The binder covers a patch of the target where an extended loop runs into a short helix, with a tryptophan from another loop nearby. The target is a bacterial signal transduction protein with CBS domains, and the binder is a nanobody. All structures and binding outcomes described here come from computation, not from experiment.

Target sequence: MFKSVLIKDYMATNLTTFTPGLEISQAIKYLNTHKISGAPVVDERGTLVGMLSEKDCLQVALQSTYYEDWVGGVVSEYMTEELETVPDTASIVDVAEKFLKSSFKRYPVLDEDGELVGQISRSDVLRALDELW

Starting nanobody: DVQLVESGGGLVQAGGSLRLSCAASGFIDDVPFEYWGRQAPGKGREWVSDISVSDGSIYYASSVKGRFTISRDNAKNTLYLQMNNLKPEDTALYYCVKLIRTKRNTLTEVWGQGTQVTVSS

Co-folded model of the target and the binder:
């Protein structure tokens, strides 16, 4: 019973992601329309290169207010590049402990090749722990 | 594959009108946004107008608001830009852009070649 329960059994896998070259205003409009607070940014191979977060989007929205028009630029100019990630082989307990030591609400999940395979949230971990009880 | 082909550009006198069309082929159903951009000689790219496929919300750049109208014909999968009261400063290469979804659920853009609009004074 104490064998590791892996996060890959509970993580979100059908994620919306952006390319680095996507126009920032289109990325933000998509997130707002679909009620998504942020999205991973991946290159053509699926390698995680950044995250466009709620904070990043707020910064762009503020700039849009100052210009009164379309904010220029691409996702890579506004995304967060320093990311905390977890491997897809991580246990639920390992990730729960990582959440307790940070303010992050979710982590991108990478495979052995560095490709984005999912995202694990605090609520995913709580759901997994509840099912184990 | 998504391909975009613009048409309807040309030479027009100031105060005139043109209607641009952007026909898309190889469409993927889950395409959230479409827009028109333009680039004048010696200037950077400017977004002109966009329309959300999902809820129909529309944006216009302040320089064209009240003169240009974006619309879409879903049956023909065609994006339109009606341009009225054209001014010499509207002279530019006009291009449509379609946001597409790749197989990894990644959003990216496809660009048309553009259609030239020239407004003589």
């Amino acid at each position: 019973m104490f064998k590791s329960v892996l996060i890959k059994d509970y993580m979100a896998t059908n994620l919306t992601t952006f390319t680095p070259g996507l126009e920032i205003s289109q990325a933000i409009k998509y997130l707002n329309t679909h009620k998504i607070s942020g999205a991973p940014v991946v290159d053509e191979r699926g390698t995680l290169v950044g995250m466009l977060s709620e904070k990043d989007c707020l910064q762009v929205a503020l700039q849009s207010t100052y210009y009164e028009d379309w904010v220029g630029g691409v996702v890579s100019e506004y995304m967060t590049e320093e990311l905390e990630t977890v491997p897809d082989t991580a246990s639920i307990v390992d990730v729960a402990e990582k959440f307790l030591k940070s303010s992050f609400k979710r982590y991108p999940v990478l495979d052995e090749d560095g490709e984005l395979v999912g995202q694990i949230s605090r609520s995913d971990v709580l759901r997994a722990l509840d099912e184990l009880w | 594959d998504v391909q975009l082909v613009e048409s309807g550009g040309g030479l027009v006198q100031a105060g005139g009108s043109l209607r641009l069309s952007c026909a898309a082929s190889g469409f993927i159903d889950d395409v959230p946004f479409e827009y028109w951009g333009r680039q004048a000689p010696g200037k950077g790219r400017e977004w002109v107008s966009d329309i959300s496929v999902s809820d129909g919300s529309i944006y216009y750049a302040s320089s064209v608001k009240g003169r240009f109208t974006i619309s879409r014909d879903n049956a023909k999968n065609t994006l339109y830009l009606q341009m009225n009261n054209l001014k010499p400063e509207d002279t530019a290469l006009y291009y449509c852009v379609k946001l597409i979804r790749t197989k990894r659920n990644t959003l990216t853009e496809v660009w048309g070649q553009g259609t030239q609009v020239t407004v003589s004074s």

Numbering is sequential along each chain and follows no antibody scheme. At the start, the nanobody's CDR3 loop pairs its backbone with target Thr17 and Thr19, while CDR1 rests against the target helix at Gln26, Lys29 and Tyr30. Each step mutates the current lead, the best design so far.

## Step 1

Problem: What does F33Y+E109D do to the starting design?

Solution: It ranks higher and becomes the current lead. Binder Tyr33 still lies against target Tyr30, but trades packing on target Lys29 for a hydrogen bond to target Thr33. The shorter Asp109 keeps its contacts with target Leu22 and the Glu23 backbone while no longer holding a negative charge close to that glutamate. Reduced repulsion may help, though either mutation could be responsible.

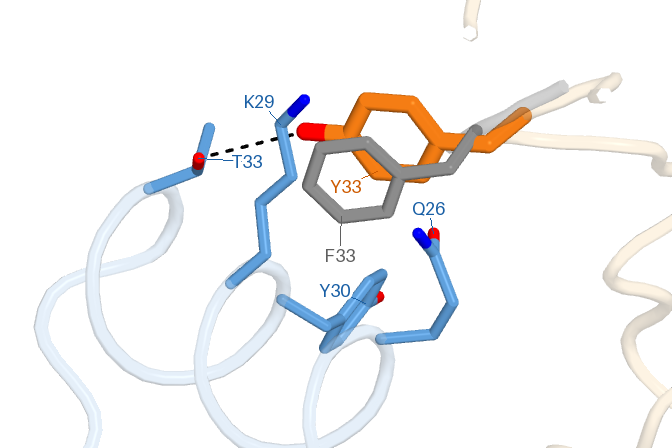
F33Y near target Gln26, Lys29, Tyr30 and Thr33, with the old side chain gray, the new one orange and target residues blue. These views use one predicted model apiece and draw its polar contacts as dashes; the text counts only contacts that most of the models share.

## Step 2

Problem: How does Y35Q+N105T+L107F compare?

Solution: It falls far behind in the prediction. Binder Gln35 hydrogen-bonds to target Gln26 where tyrosine packed. Thr105 keeps its backbone bonds but loses packing on target Leu15 and a bond to target Thr16. Phe107 adds packing on that threonine, while binder Arg101 loses its bond to target Tyr30. The new contacts apparently do not repay the losses.

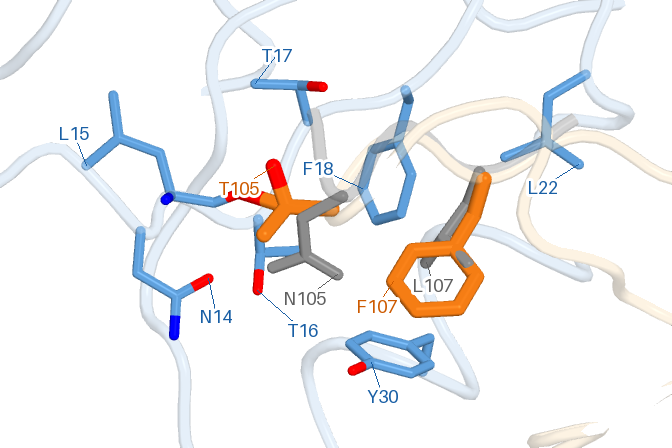
L107F and N105T beside target Leu15, Thr16, Phe18 and Tyr30.

## Step 3

Problem: Where does P32E+T108L+D109Y rank?

Solution: Far lower, with no reliable binding pose. In the current lead, Pro32 touches target Tyr30, Thr108 hydrogen-bonds to target Thr19, and Asp109 bonds to the target Glu23 backbone. Leucine lacks threonine's hydroxyl, and tyrosine may be too bulky to replace aspartate.

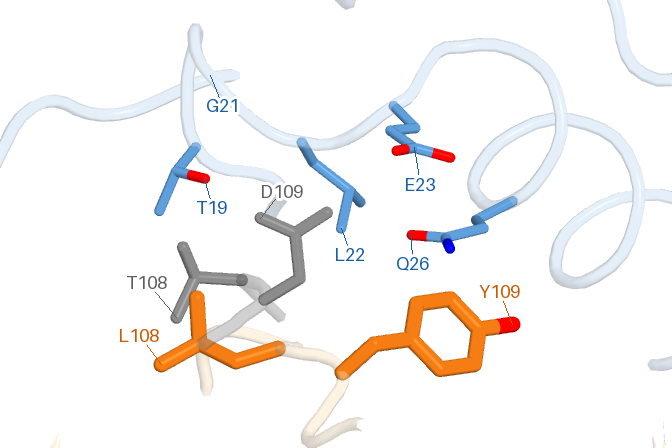
D109Y and T108L near target Thr19, Leu22 and Glu23.

## Step 4

Problem: What about P32L+T106V+D109Y?

Solution: It underperforms badly in silico, and its placement is uncertain. Valine resembles binder Thr106 in shape but cannot make a side-chain hydrogen bond to target Thr17. The recurrence of D109Y casts suspicion on it, while the effect of Leu32 cannot be separated.

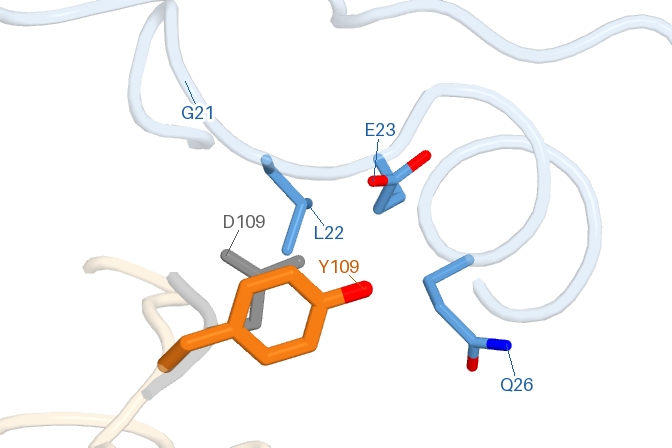
D109Y beside target Gly21, Leu22, Glu23 and Gln26.

## Step 5

Problem: How does L99M+N105Y+L107E fare?

Solution: By the model, it is much less likely to bind, and no trustworthy pose emerges. The current lead's Leu99 touches target Leu22, and its Leu107 sits against target Phe18 and Tyr30. A charge beside those rings is probably costly, and Tyr105 may disrupt asparagine's bonds to the target loop.

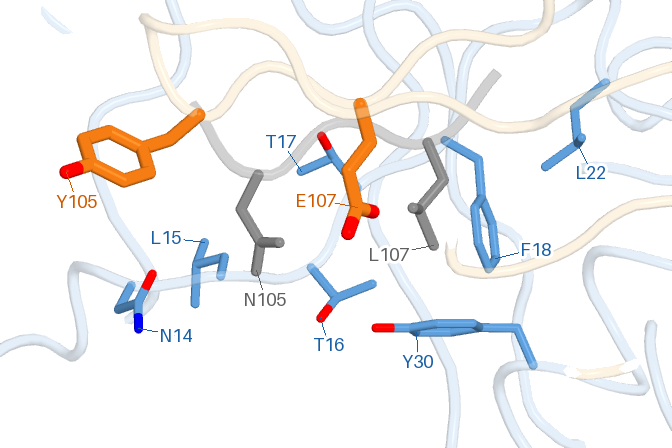
L107E and N105Y laid onto the current lead's pose, near target Leu15, Thr16, Phe18 and Tyr30.

## Step 6

Problem: What follows from D50G+R101I+N105D?

Solution: The variant ranks far lower and cannot be placed confidently. It removes the side chains that form a salt bridge with target Lys29 (binder Asp50) and a hydrogen bond with target Tyr30 (binder Arg101). Asp105 also lacks asparagine's side-chain hydrogen-bond donor. Any of these losses could matter.

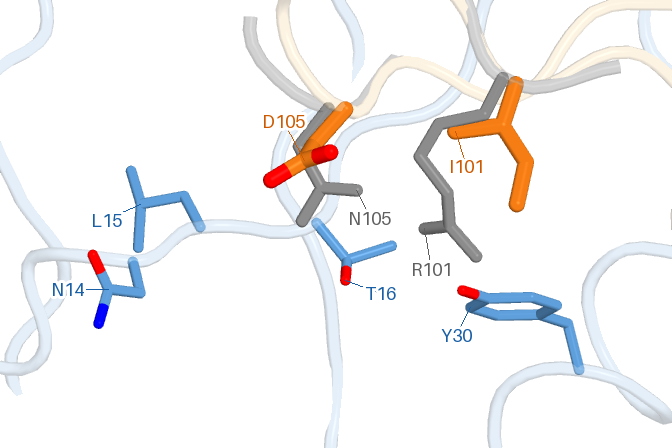
N105D and R101I with target Asn14, Leu15, Thr16 and Tyr30.

## Step 7

Problem: Which way does Y59F+L99D+R104Q move the prediction?

Solution: It comes out far behind, without a dependable pose. In the current lead, Tyr59 touches target Lys29 and Arg104 pairs with target Glu115. The mutations remove the former's hydroxyl and the latter's charge. They also put an acid where binder Leu99 meets target Leu22, plausibly a poor match.

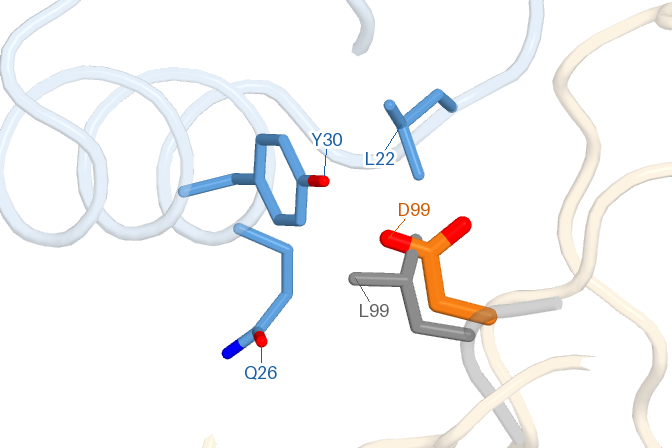
L99D superimposed on the current lead's pose, with target Leu22, Gln26 and Tyr30.

## Step 8

Problem: How does S54A+T108S+D109L perform?

Solution: It underperforms heavily in silico, leaving the pose unresolved. Binder Ser54 has no consistent target contact to lose. Likelier causes are that Ser108 offers target Thr19 less packing surface, and that the Leu109 side chain cannot bond to the target Glu23 backbone.

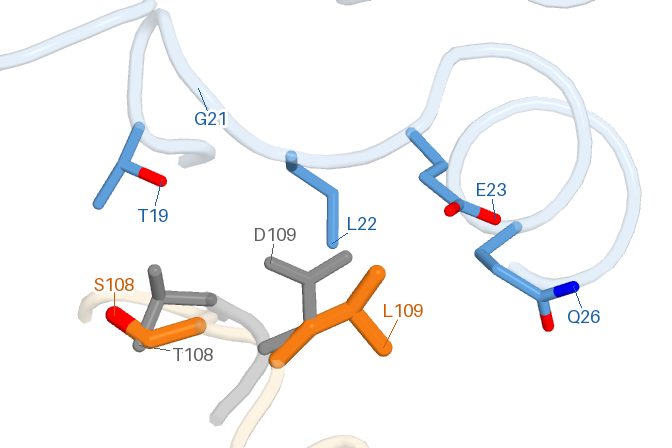
D109L and T108S near target Thr19, Leu22 and Glu23.

## Step 9

Problem: What happens with T106Q+D109V?

Solution: It ranks far lower, again with no convincing pose. Glutamine may be too long for binder Thr106's place against target Phe18 and Val42, and Val109 gives up aspartate's ability to accept a hydrogen bond.

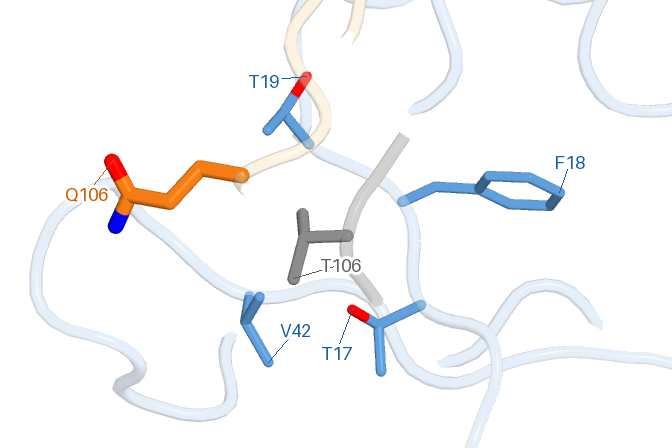
T106Q laid onto the current lead's pose, among target Thr17, Phe18, Thr19 and Val42.

## Step 10

Problem: Where does Y33W+Y35V+R104Q land?

Solution: Far ahead in the prediction, making it the current lead. Binder Trp33 packs against target Lys29 and Tyr30 and hydrogen-bonds to target Gln26 instead of Thr33. Position 35 switches from target Gln26 to Trp70, and framework Trp47 gains contacts with target Ser25, Gln26 and Lys29. The small valine may let both binder tryptophans settle against the helix. The gain comes despite Gln104 losing the salt bridge to target Glu115.

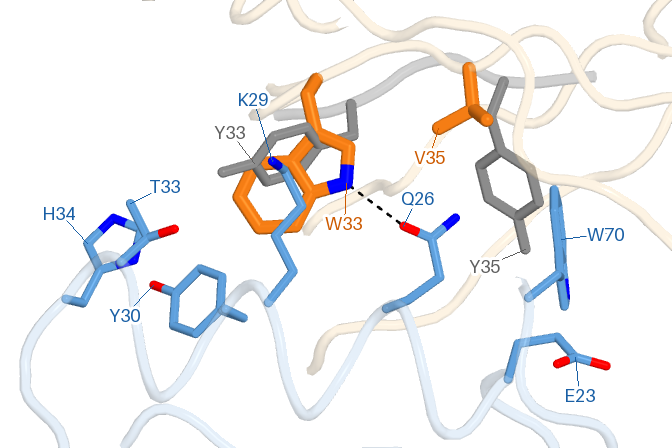
Y33W and Y35V with target Gln26, Lys29, Tyr30 and Trp70.

## Step 11

Problem: What is the effect of V35T+Q104R?

Solution: The variant ranks lower. Binder Thr35 keeps contact with target Trp70 and adds a hydrogen bond to target Gln26, while Arg104 bonds to the backbone of target Arg45. However, binder Trp47, Val97 and Leu107 lose packing on target Lys29, Trp70 and Thr16, respectively, which may outweigh the added bonds.

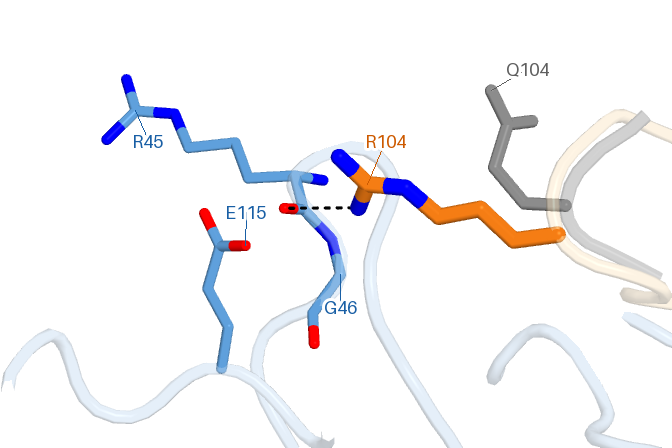
Q104R near target Arg45, Gly46 and Glu115.

## Step 12

Problem: How does W33Y+V35T compare?

Solution: It is much less likely to bind, by the model. Binder Tyr33 exchanges target Gln26 and Tyr30 for Thr33 and His34. Thr35 bonds to target Gln26 but leaves Trp70, and binder Trp47 loses packing on the helix. V35T also appears in step 11, so this larger drop suggests that Trp33 matters.

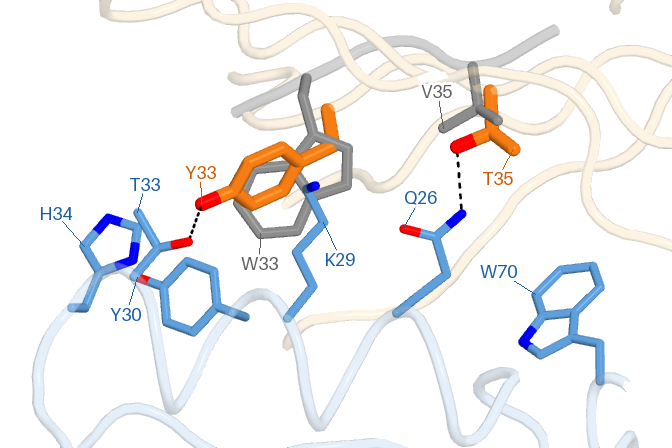
W33Y and V35T with target Gln26, Tyr30, Thr33, His34 and Trp70.

## Step 13

Problem: What does W33Y+L99Q+T106S yield?

Solution: A variant that ranks far lower. Binder Tyr33 again loses target Gln26 and Tyr30, although Gln99 now packs on that glutamine. Ser106 keeps the bond to target Thr17 but loses target Thr19 and Val42. Binder Val35, Tyr95 and Val97 all lose contact with target Trp70, so thinner packing is a plausible cause.

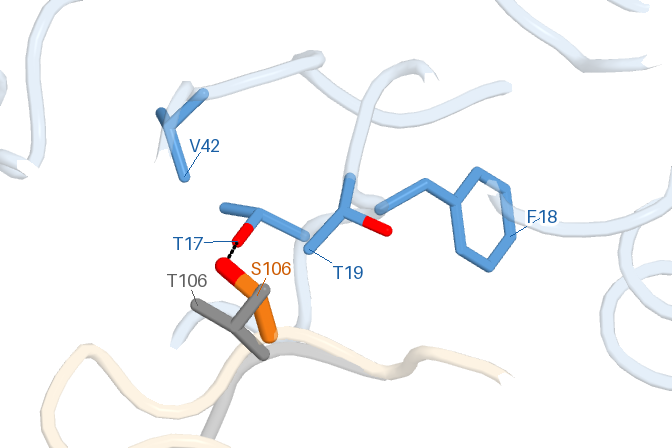
T106S among target Thr17, Phe18, Thr19 and Val42.

## Step 14

Problem: How does P32L+Q104R+L107I fare?

Solution: It outperforms the current lead in silico and replaces it. Binder Leu32 packs on target Tyr30, which proline only grazed. Ile107 loses target Thr16 but preserves the backbone pairing and the contacts with target Phe18 and Tyr30. Arg104 merely brushes the target. Fuller coverage of target Tyr30 may explain the gain, but no mutation is tested alone.

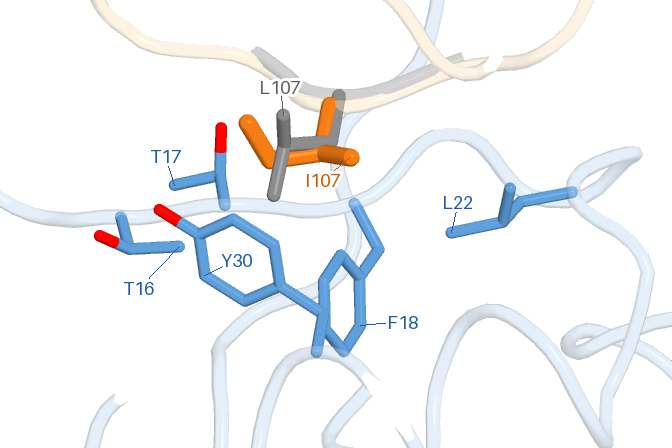
L107I beside target Thr16, Thr17, Phe18, Leu22 and Tyr30.

## Step 15

Problem: Where does R101V+T106A+I107L rank?

Solution: It comes out behind in the prediction. Binder Val101 loses the hydrogen bond to target Tyr30, and Ala106 loses both the bond to target Thr17 and packing on target Phe18. Leu107 retains isoleucine's contacts, so the other two mutations are the likelier causes.

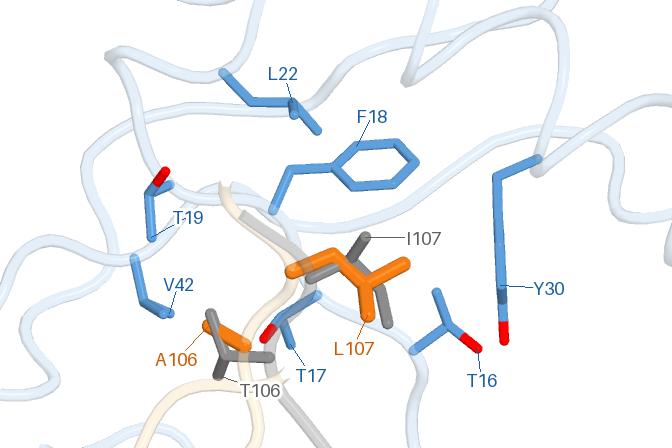
I107L and T106A near target Thr17, Phe18, Thr19 and Tyr30.

## The overall lead

The step 14 design is the best of the series and ranks far higher than the start. It carries P32L+F33W+Y35V+L107I+E109D, accumulated through steps 1, 10 and 14, and its interface is predicted with confidence.

Final nanobody: DVQLVESGGGLVQAGGSLRLSCAASGFIDDVLWEVWGRQAPGKGREWVSDISVSDGSIYYASSVKGRFTISRDNAKNTLYLQMNNLKPEDTALYYCVKLIRTKRNTITDVWGQGTQVTVSS

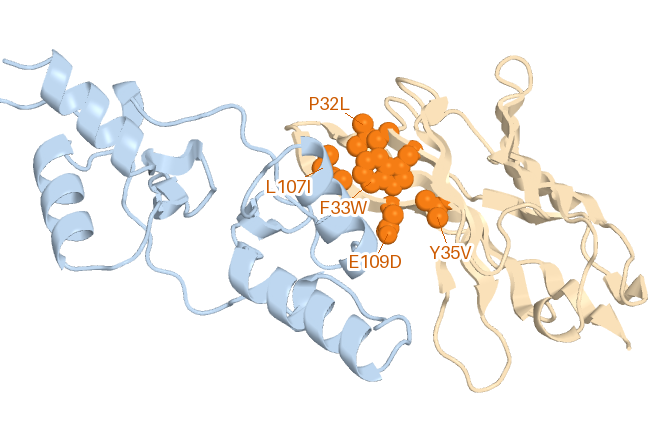
The final complex, with the target pale blue, the binder pale orange and side chains that differ from the start as orange spheres.

## What this target wants

Along the target loop, the predictions favor a CDR3 that pairs its backbone with Thr17 and Thr19. Binder Asn105, Thr106 and Thr108 supply compact hydrogen-bonding side chains, isoleucine or leucine at 107 meets target Phe18 and Tyr30, and Asp109 bonds to the target Glu23 backbone.

At the helix, they favor binder Leu32 and Trp33 against target Tyr30, with a small nonpolar residue at 35 and framework Trp47 reaching target Ser25 and Trp70. Binder Asp50 pairs with target Lys29, and binder Arg101 bonds to target Tyr30.

Because mutations come in groups, the cautions are inferences. The predictions disfavor acids at binder positions 99 and 107, bulky or nonpolar replacements at 109, and loss of the polar contacts at 50, 101, 105 and 106.